User: What is this target, and where on it does the antibody Fv sit?
Target sequence: MPSNFNYEEFIAKDSKEVFELISNFEDYKNFLPGCTDSEILSRTKDYDIGRLNFNFFNKDYFIESRNSKMPTELNIKQLKGPFNSLDASWKVVEKDLGCLVIFSVEFNAPILLRPFMQQSLIDTFASKFISAFLKKVS
Starting Fv, VH then VL: VH: DVQLQESGPSLVKPSQTLSLTCSVTGDSITRQSWSWIRKFPGNRLEYMGYVSSSGKAHYNPSLKSRISITRDTSKNQYYLDLNSVTTEDTATYYCANGLYEYWGQGTLVTVSA VL: DIVLTQSPATLSVTPGNSVSLSCRASQSDVNIVHWYQQKSHESPRLLIKYDLLLESGIPSRFRGRGRGTRFRLSINSVETEDFGMYFCQQDWNHQKTFGGGTKLEIK

Co-folded model of the target and the binder:
């Protein structure tokens, strides 16, 4: 069964500025928990291919993804990584006096990762990632 | 519409440094990763190294003691330096982006006395 | 050292027939490859990335698949423009290697 996590929060800042900070994939190594490297491997007109390296509990993980960037939306689809599948999105919706930031992710974990896929652990890890992004945009 | 073009000498003497330039047009070299690949006589391809969008270089371990890849963002160029060459470094050298969607036309470099 | 073994080294085919080219990795860490074509006097051309993603402008008669450390490139109904060299390539942890290639030639 797929796992998911969804989050929304209002940010009292310009939506374009917030989206530029959230969608700067190469900066993720500077603030995401456990992220040791982030890079764009290639750019095309329609999407980029990116790579993120993580170290958690002295184990290295890599995710390579198709990143599709639209004016207010970033979609990230795993192409190579530790999950059977992973699809994430960021949306930033302009609002009066700020913007609404919307994050969602859906993924299927392999059997080897199943002990970490309890909803409480998913919520904990996702909250740490979200907190890092929120700190970046404040 | 990204284009890459290799330039440099076609003949290098053993023990010298092979130096090549890749000129990129159609996008800034800071926006993605850029690679050097070579093809030996006999159709064997070898990854040599790449420079990331942030300017960090990564090298094939077999070449790590002899290779340097750098870039000049103001000229939109990146470079290959291969030290202490031998006749076994005779190959066609290509530049390419990070996942090799775009390739230069290649330049043959012969190493001989 | 990660080795990609391509087989056969040469494959002769009559246009209109279908073929399958094989690529095998020496280590279980390698579970995805990319595929390239190189015709005489041309630069290599990316066909398929991440086992199965067809690059823009590549005909749908090309198809990739992978299971474990074994990978295949299929060409349905080979056309005369398909003759040339084919390479698989892996990219595990910044360590990129190419296979030795398969030459696809007219029978």
């Amino acid at each position: 069964m797929p796992s998911n996590f969804n989050y929304e929060e209002f940010i009292a800042k310009d939506s374009k500025e917030v989206f530029e900070l959230i969608s700067n994939f190469e900066d993720y190594k500077n603030f995401l928990p456990g992220c040791t490297d982030s890079e764009i491997l290639s750019r095309t007109k329609d999407y980029d291919i990116g790579r993120l390296n993580f170290n958690f509990f002295n184990k290295d993980y890599f995710i390579e993804s198709r990143n599709s960037k639209m004016p207010t939306e970033l979609n990230i689809k795993q192409l190579k990584g530790p999950f059977n599948s992973l699809d994430a999105s960021w949306k930033v919706v302009e609002k009066d006096l700020g913007c609404l930031v919307i994050f969602s992710v859906e993924f299927n974990a392999p059997i080897l990762l199943r002990p970490f896929m309890q909803q409480s652990l998913i919520d904990t890890f996702a909250s740490k990632f979200i907190s890092a992004f929120l700190k970046k945009v404040s | 519409d990204v284009q890459l073009q290799e330039s440099g000498p076609s003949l290098v003497k053993p023990s010298q440094t092979l130096s090549l330039t890749c000129s990129v047009t159609g996008d800034s070299i800071t926006r993605q990763s850029w690679s050097w690949i070579r093809k030996f006589p006999g159709n064997r391809l070898e990854y040599m190294g790449y420079v990331s969008s942030s300017g960090k270089a990564h090298y094939n371990p077999s070449l790590k003691s002899r290779i340097s890849i750098t870039r000049d963002t103001s000229k939109n160029q990146y470079y290959l330096d291969l030290n202490s060459v031998t006749t076994e470094d005779t190959a066609t050298y290509y530049c390419a982006n990070g996942l090799y969607e775009y390739w230069g036309q290649g330049t043959l470099v012969t190493v001989s006395a | 050292d990660i080795v990609l073994t391509q087989s056969p080294a040469t494959l002769s085919v009559t246009p209109g027939n279908s073929v399958s080219l094989s690529c095998r990795a020496s280590q279980s860490d390698v579970n995805i490859v990319h595929w390239y074509q190189q015709k005489s006097h041309e630069s290599p051309r990316l066909l398929i990335k991440y086992d199965l993603l067809l690059e823009s402008g590549i005909p749908s008669r090309f198809r990739g698949r992978g299971r474990g450390t074994r990978f295949r490139l299929s060409i349905n109904s080979v056309e005369t423009e398909d003759f040339g060299m084919y390479f698989c390539q892996q990219d595990w942890n910044h360590q990129k290697t190419f296979g030795g290639g398969t030459k696809l030639e007219i029978k």

Advisor: The target is the Coenzyme Q-binding protein COQ10 START domain-containing protein from an SAR86 cluster bacterium. The site is mostly strands, with Lys29 on a helix and Thr44, Tyr47 and Gly81 in loops. It mixes acids (Asp37, Glu39, Glu64), bases (Arg43, Arg51, Lys80) and greasy residues (Leu41, Ile49). H: and L: mark the binder's chains, numbered sequentially; residues without a prefix are the target's. All structures and binding changes here are computed, not measured.

User: Does the H:Gln32Leu/H:Ser33Val mutant outperform the working design at binding?

Advisor: No, it is predicted to underperform by a wide margin. Both residues are in CDR-H1. H:Gln32 packs against Ser42 and Arg43, and its side chain hydrogen-bonds to Arg43's backbone. H:Ser33 pairs backbone to backbone with Ile40, and its side chain also bonds to that backbone. The model settles on no clear placement for the new residues. Leucine cannot replace glutamine's hydrogen bond, which may contribute, but the pair is not separated.

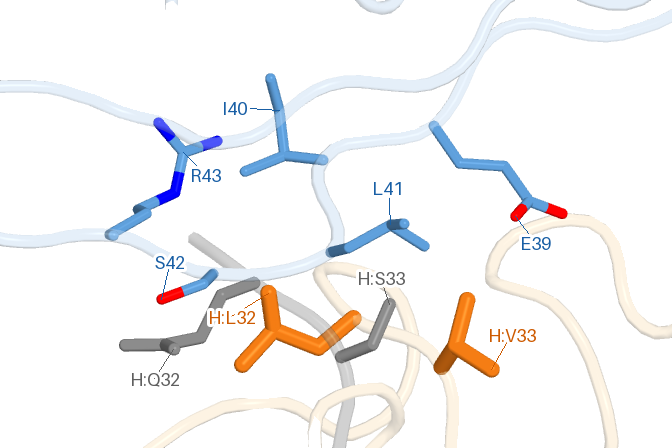
H:Gln32Leu/H:Ser33Val near target residues Ile40, Leu41 and Arg43, with old side chains gray, new ones orange and the target blue. Only one of the repeated predictions is pictured each time, with dashes for its possible hydrogen bonds; a bond that most other predictions lack is treated as absent in the text.

User: Does the H:Arg31Lys/L:Ile32Val mutant bind more tightly than the working design?

Advisor: No, much less tightly, by prediction. In CDR-H1, H:Arg31 packs on Arg43 and bonds to it through its own backbone, despite the like charges. In CDR-L1, L:Ile32 packs on Lys80. The mutant's contacts are not reliably placed. Both substitutions are conservative, so the old contacts don't explain so large a drop, or say which change matters.

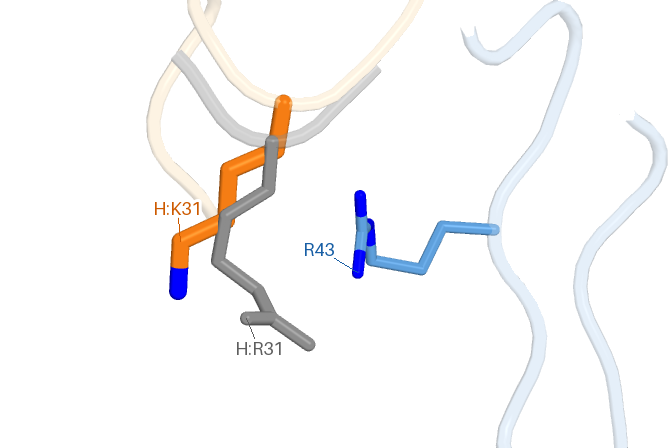
H:Arg31Lys beside target Arg43.

User: Is L:Tyr50Glu a favourable change for binding the target?

Advisor: No, it is predicted to be strongly unfavourable. L:Tyr50, in CDR-L2, packs across Ile49, Glu64, Leu79 and Lys80 and hydrogen-bonds to Glu64. No dependable position emerges for the glutamate. A likely reason is that it gives up the aromatic ring and brings a second negative charge towards Glu64.

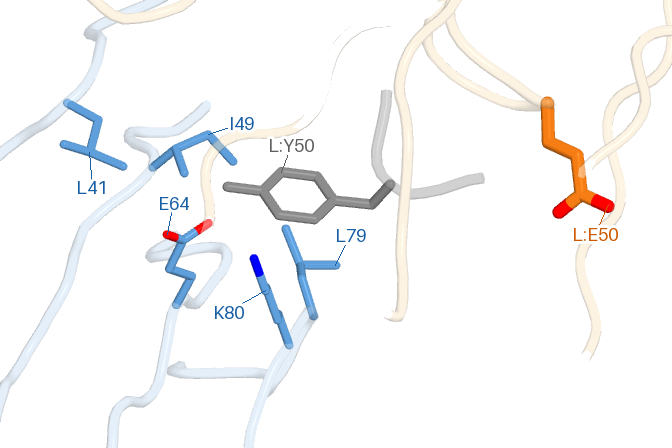
L:Tyr50Glu laid onto the earlier design's pose, near target residues Ile49, Glu64, Leu79 and Lys80.

User: Does H:Gln32Pro/H:Ser53Ala retain, exceed or fall short of the working design's binding?

Advisor: It falls far short, by prediction. H:Gln32 still has its packing and its side-chain bond to Arg43's backbone to lose, while H:Ser53, in CDR-H2, hydrogen-bonds to Glu26. Neither proline nor alanine has a side chain that can hydrogen-bond, which may explain part of the loss. The new contacts can't be read with confidence, and the two effects stay tangled.

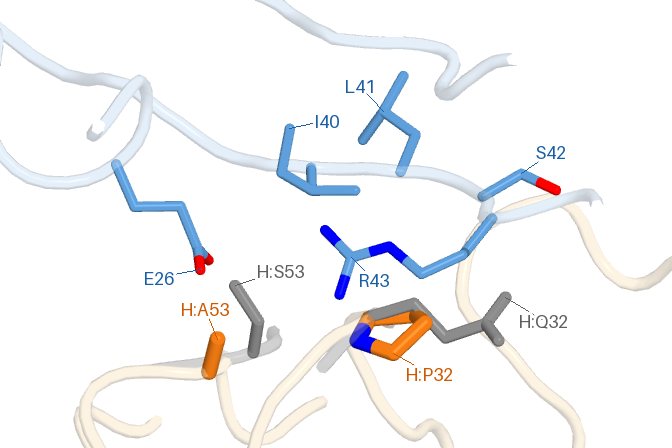
H:Gln32Pro/H:Ser53Ala, with target residues Glu26, Ser42 and Arg43.

User: Does L:Ile32Leu improve binding, or is it a liability?

Advisor: Neither; it is predicted to be about neutral, so the working design stays unchanged. Isoleucine and leucine both pack on Lys80. They are similar in size and equally greasy, which probably makes them interchangeable here.

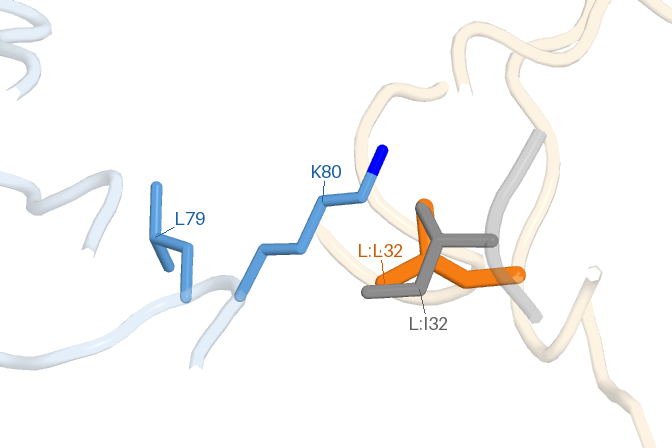
L:Ile32Leu beside target residues Leu79 and Lys80.

User: Is H:Gln32Tyr likely to make the binder stickier toward the target?

Advisor: No, it is likely to be far less sticky, according to the prediction. This substitution stands alone, so the loss belongs to position 32. Tyrosine is polar too, but it is bulkier than glutamine and lacks its amide, so it may not fit against Ser42 and Arg43. Its actual placement remains unclear.

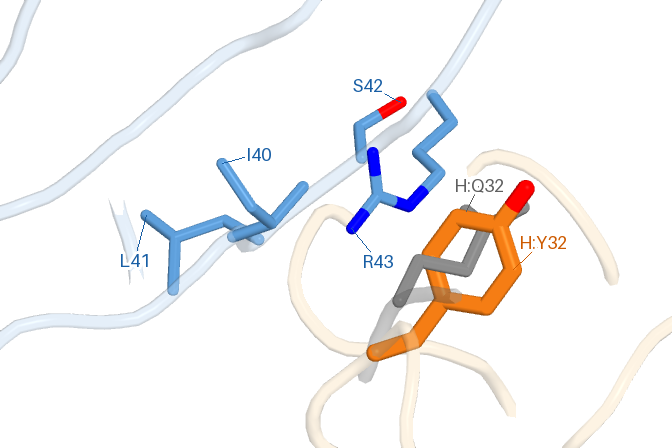
H:Gln32Tyr near target residues Ser42 and Arg43.

User: Does the H:Gln32Trp/H:Ser33Met mutant outperform the working design?

Advisor: No, it is predicted to underperform badly. The same CDR-H1 contacts with Ile40, Leu41, Ser42 and Arg43 are at stake, and the model gives no trustworthy picture of what replaces them. Both new side chains are much larger than the old ones, so crowding is a reasonable inference, though either could be responsible.

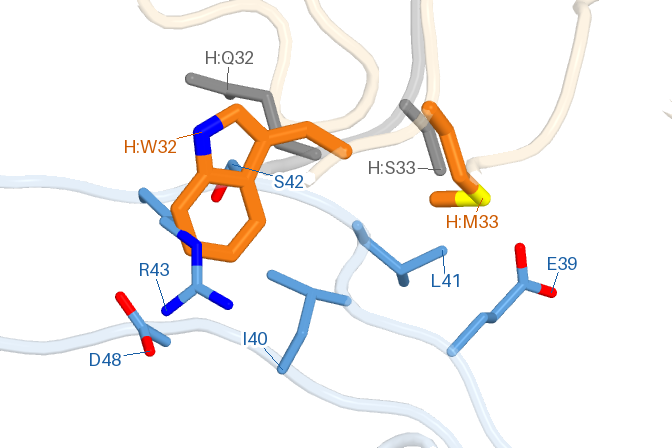
H:Gln32Trp/H:Ser33Met laid onto the earlier design's pose, near target residues Ile40, Leu41, Ser42 and Arg43.

User: Does the H:Ser53Arg/H:Ser54Arg mutant bind more tightly?

Advisor: No, far less tightly, by prediction. In CDR-H2, H:Ser53 bonds to Glu26 and H:Ser54 only grazes Lys29. An arginine near Glu26 might be expected to help, but one near Lys29 meets like charge, which may hurt. The mutant's pose is too uncertain to settle the matter.

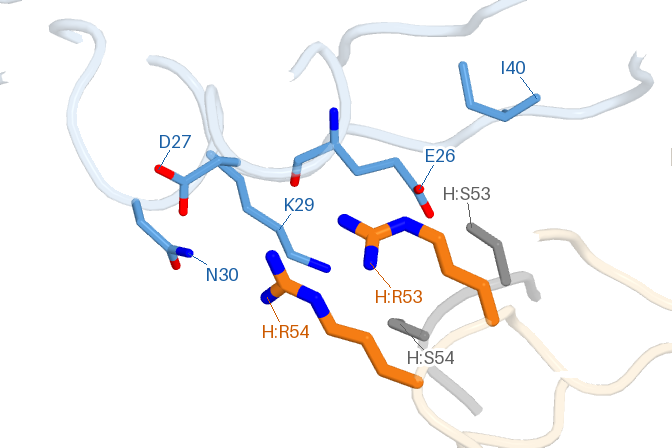
H:Ser53Arg/H:Ser54Arg laid onto the earlier design's pose, near target residues Glu26 and Lys29.

User: Is H:Arg31Glu/H:Ser52Asn a favourable change?

Advisor: No, it is predicted to be very unfavourable. H:Arg31 lies against Arg43, while H:Ser52, in CDR-H2, makes only slight contact with Glu39. A glutamate near Arg43 looks attractive on charge alone, so the contacts don't explain this result. The new arrangement is not resolved.

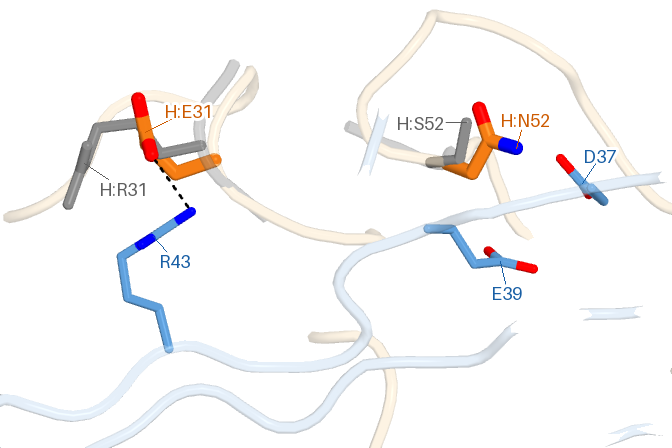
H:Arg31Glu/H:Ser52Asn near target residues Glu39 and Arg43.

User: Does H:Leu99Gly retain, exceed or fall short of the working design's binding?

Advisor: It falls short, by prediction, though not as drastically as some substitutions above. H:Leu99, in CDR-H3, packs on Leu41, Ser42 and Ile49. Glycine has no side chain to fill that greasy patch, the probable reason for the loss, although its own position is uncertain.

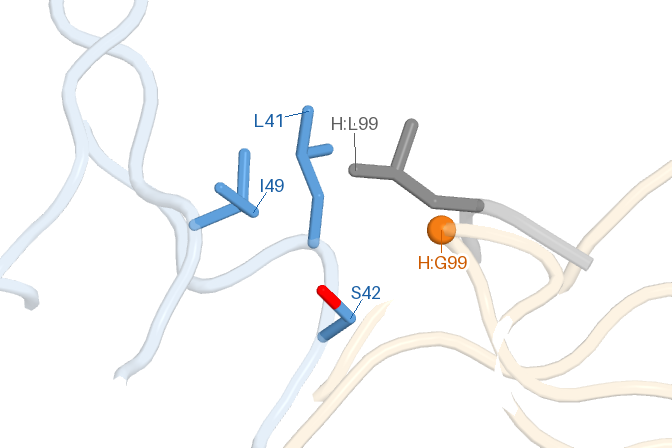
H:Leu99Gly near target residues Leu41, Ser42 and Ile49.

User: Does H:Ser53Gly/H:His58Tyr improve binding, or is it a liability?

Advisor: It improves predicted binding, and both CDR-H2 substitutions join the working design. The contacts don't account for the gain. H:Gly53 loses the bond to Glu26, and H:Tyr58 only brushes Asp37, where H:His58 had no steady contact. Elsewhere, H:Lys56 loses its salt bridge with Asp37, and L:His94 no longer packs on Arg51. Credit can't be divided between the two changes.

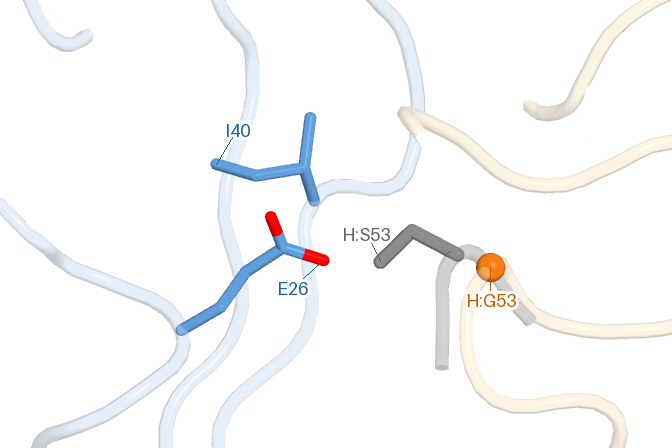
H:Ser53Gly near target residues Glu26 and Ile40.

User: Is L:His94Arg likely to make the binder stickier?

Advisor: Yes, likely stickier, by prediction, and it is carried forward. In CDR-L3, L:His94 hydrogen-bonds to Arg51. L:Arg94 instead forms salt bridges with Asp37 and Glu39, and L:Asp91 now forms one with Arg51. The pull of two acids probably outweighs the like charge of nearby Arg51.

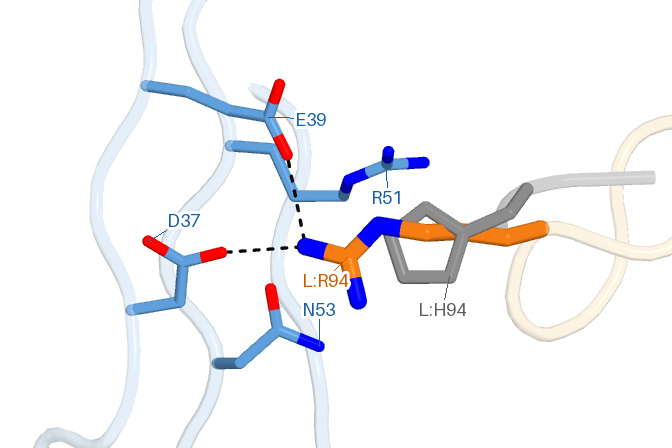
L:His94Arg near target residues Asp37, Glu39 and Arg51.

User: Does the H:Gln32Glu/H:Ser54Gly mutant outperform the working design?

Advisor: No, it is predicted to underperform heavily. Glutamate is close to glutamine in size, and its charge should suit Arg43, while H:Ser54 barely meets Lys29. The earlier contacts therefore don't explain the drop, and the mutant's own are not clearly defined.

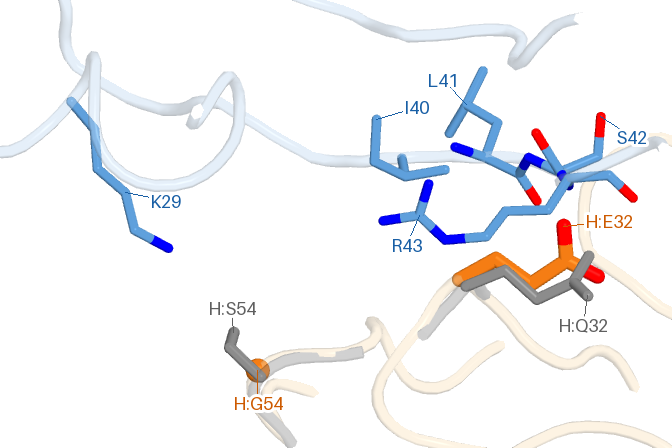
H:Gln32Glu/H:Ser54Gly laid onto the earlier design's pose, near target residues Lys29, Ser42 and Arg43.

User: Does the L:Asp91Ser mutant bind more tightly?

Advisor: No, less tightly, by prediction. In CDR-L3, L:Asp91 has a salt bridge with Arg51 and a backbone hydrogen bond to Lys80, with Glu64's like charge nearby. Serine keeps only a light touch on Lys80. Losing the negative charge that pairs with Arg51 is the likely cause. H:Ser33's bond to Glu39 and L:Trp92's packing on Phe62 also disappear.

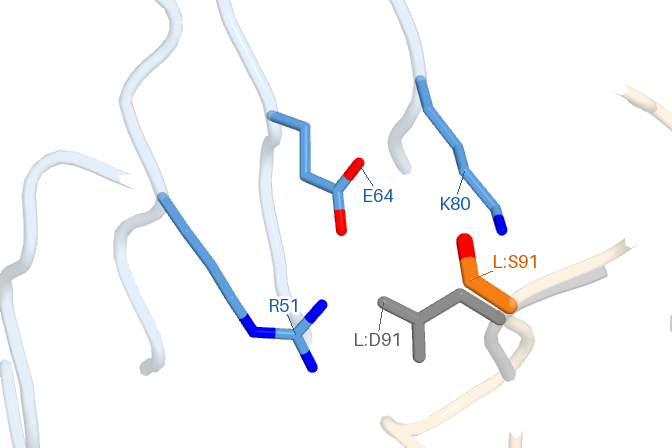
L:Asp91Ser near target residues Arg51, Glu64 and Lys80.

User: Is H:Tyr58Trp/L:Asp91Tyr a favourable change?

Advisor: No, it is predicted to be highly unfavourable. In the working design, H:Tyr58 hydrogen-bonds to Asp37; tryptophan just skims it. L:Tyr91 packs on Glu64 and keeps the backbone bond to Lys80, but it has no charge to pair with Arg51, a plausible part of the loss. L:Arg94 gains a bond to Asn53, while H:Ser33 loses its bond to Glu39. The two substitutions can't be judged separately.

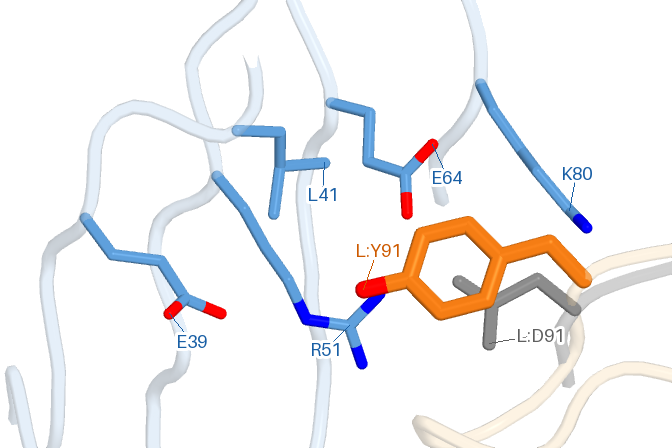
L:Asp91Tyr near target residues Arg51, Glu64 and Lys80.

User: Does H:Ser33Ala/L:Ile32Val retain, exceed or fall short of the working design's binding?

Advisor: It exceeds it, by prediction, and both substitutions are kept. H:Ala33 loses the side-chain bonds to Glu39 and Ile40's backbone, but keeps the backbone pairing with Ile40 and Leu41 and the packing on Leu41. L:Val32 still packs on Lys80. Alanine's small, greasy side chain may suit Leu41 better, though the gain belongs to the pair.

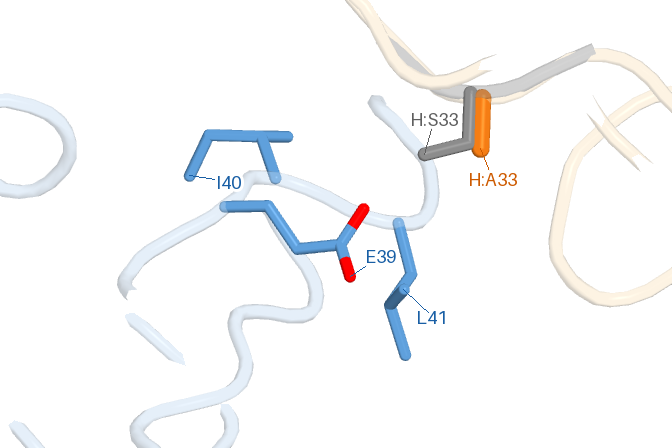
H:Ser33Ala near target residues Glu39, Ile40 and Leu41.

User: Which design is best overall, and what does it carry?

Advisor: This last working design is the best, with predicted binding far better than the start. It combines H:Ser33Ala, H:Ser53Gly, H:His58Tyr, L:Ile32Val and L:His94Arg.
Final Fv, VH then VL: VH: DVQLQESGPSLVKPSQTLSLTCSVTGDSITRQAWSWIRKFPGNRLEYMGYVSGSGKAYYNPSLKSRISITRDTSKNQYYLDLNSVTTEDTATYYCANGLYEYWGQGTLVTVSA VL: DIVLTQSPATLSVTPGNSVSLSCRASQSDVNVVHWYQQKSHESPRLLIKYDLLLESGIPSRFRGRGRGTRFRLSINSVETEDFGMYFCQQDWNRQKTFGGGTKLEIK

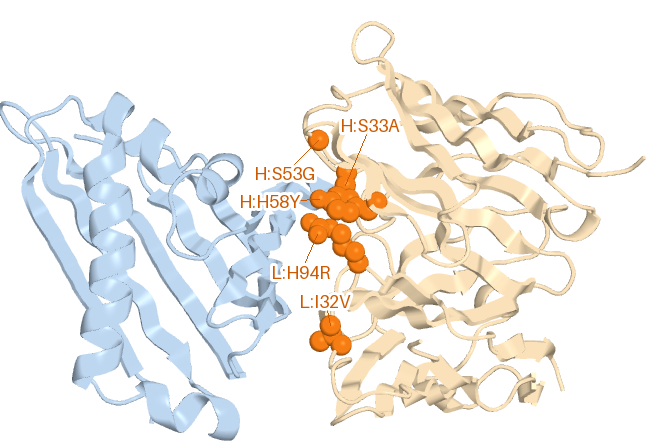
The whole final complex, with the target pale blue, the binder pale orange and the side chains that differ from the start as orange spheres.

User: So what does this target want from a binder?

Advisor: The predictions favor matching its charges and covering its greasy patch. On the light chain, they favor an arginine at L:94 to meet Asp37 and Glu39, an aspartate at L:91 for Arg51, and the aromatic L:Tyr50 over Ile49, Glu64, Leu79 and Lys80. L:32 wants a modest greasy residue against Lys80: isoleucine and leucine score alike, and valine appears in one much weaker pair and one improved pair.

On the heavy chain, keep H:Leu99 on Leu41 and Ile49. Keep H:Gln32 as well: leucine, proline, tyrosine, tryptophan and glutamate all accompany large predicted losses, though only tyrosine was tried alone. Small alanine at H:33, glycine at H:53 and tyrosine at H:58 belong to improved pairs, so their separate worth is unknown. H:Arg31 is best left alone, with the caution that its replacements were also tried only in pairs.

Avoid removing the charge at L:91, putting an acid at L:50 beside Glu64, or emptying H:99. Be wary, too, of arginines at H:53 and H:54 together. A lost hydrogen bond is not always costly: both improved heavy-chain pairs give one up.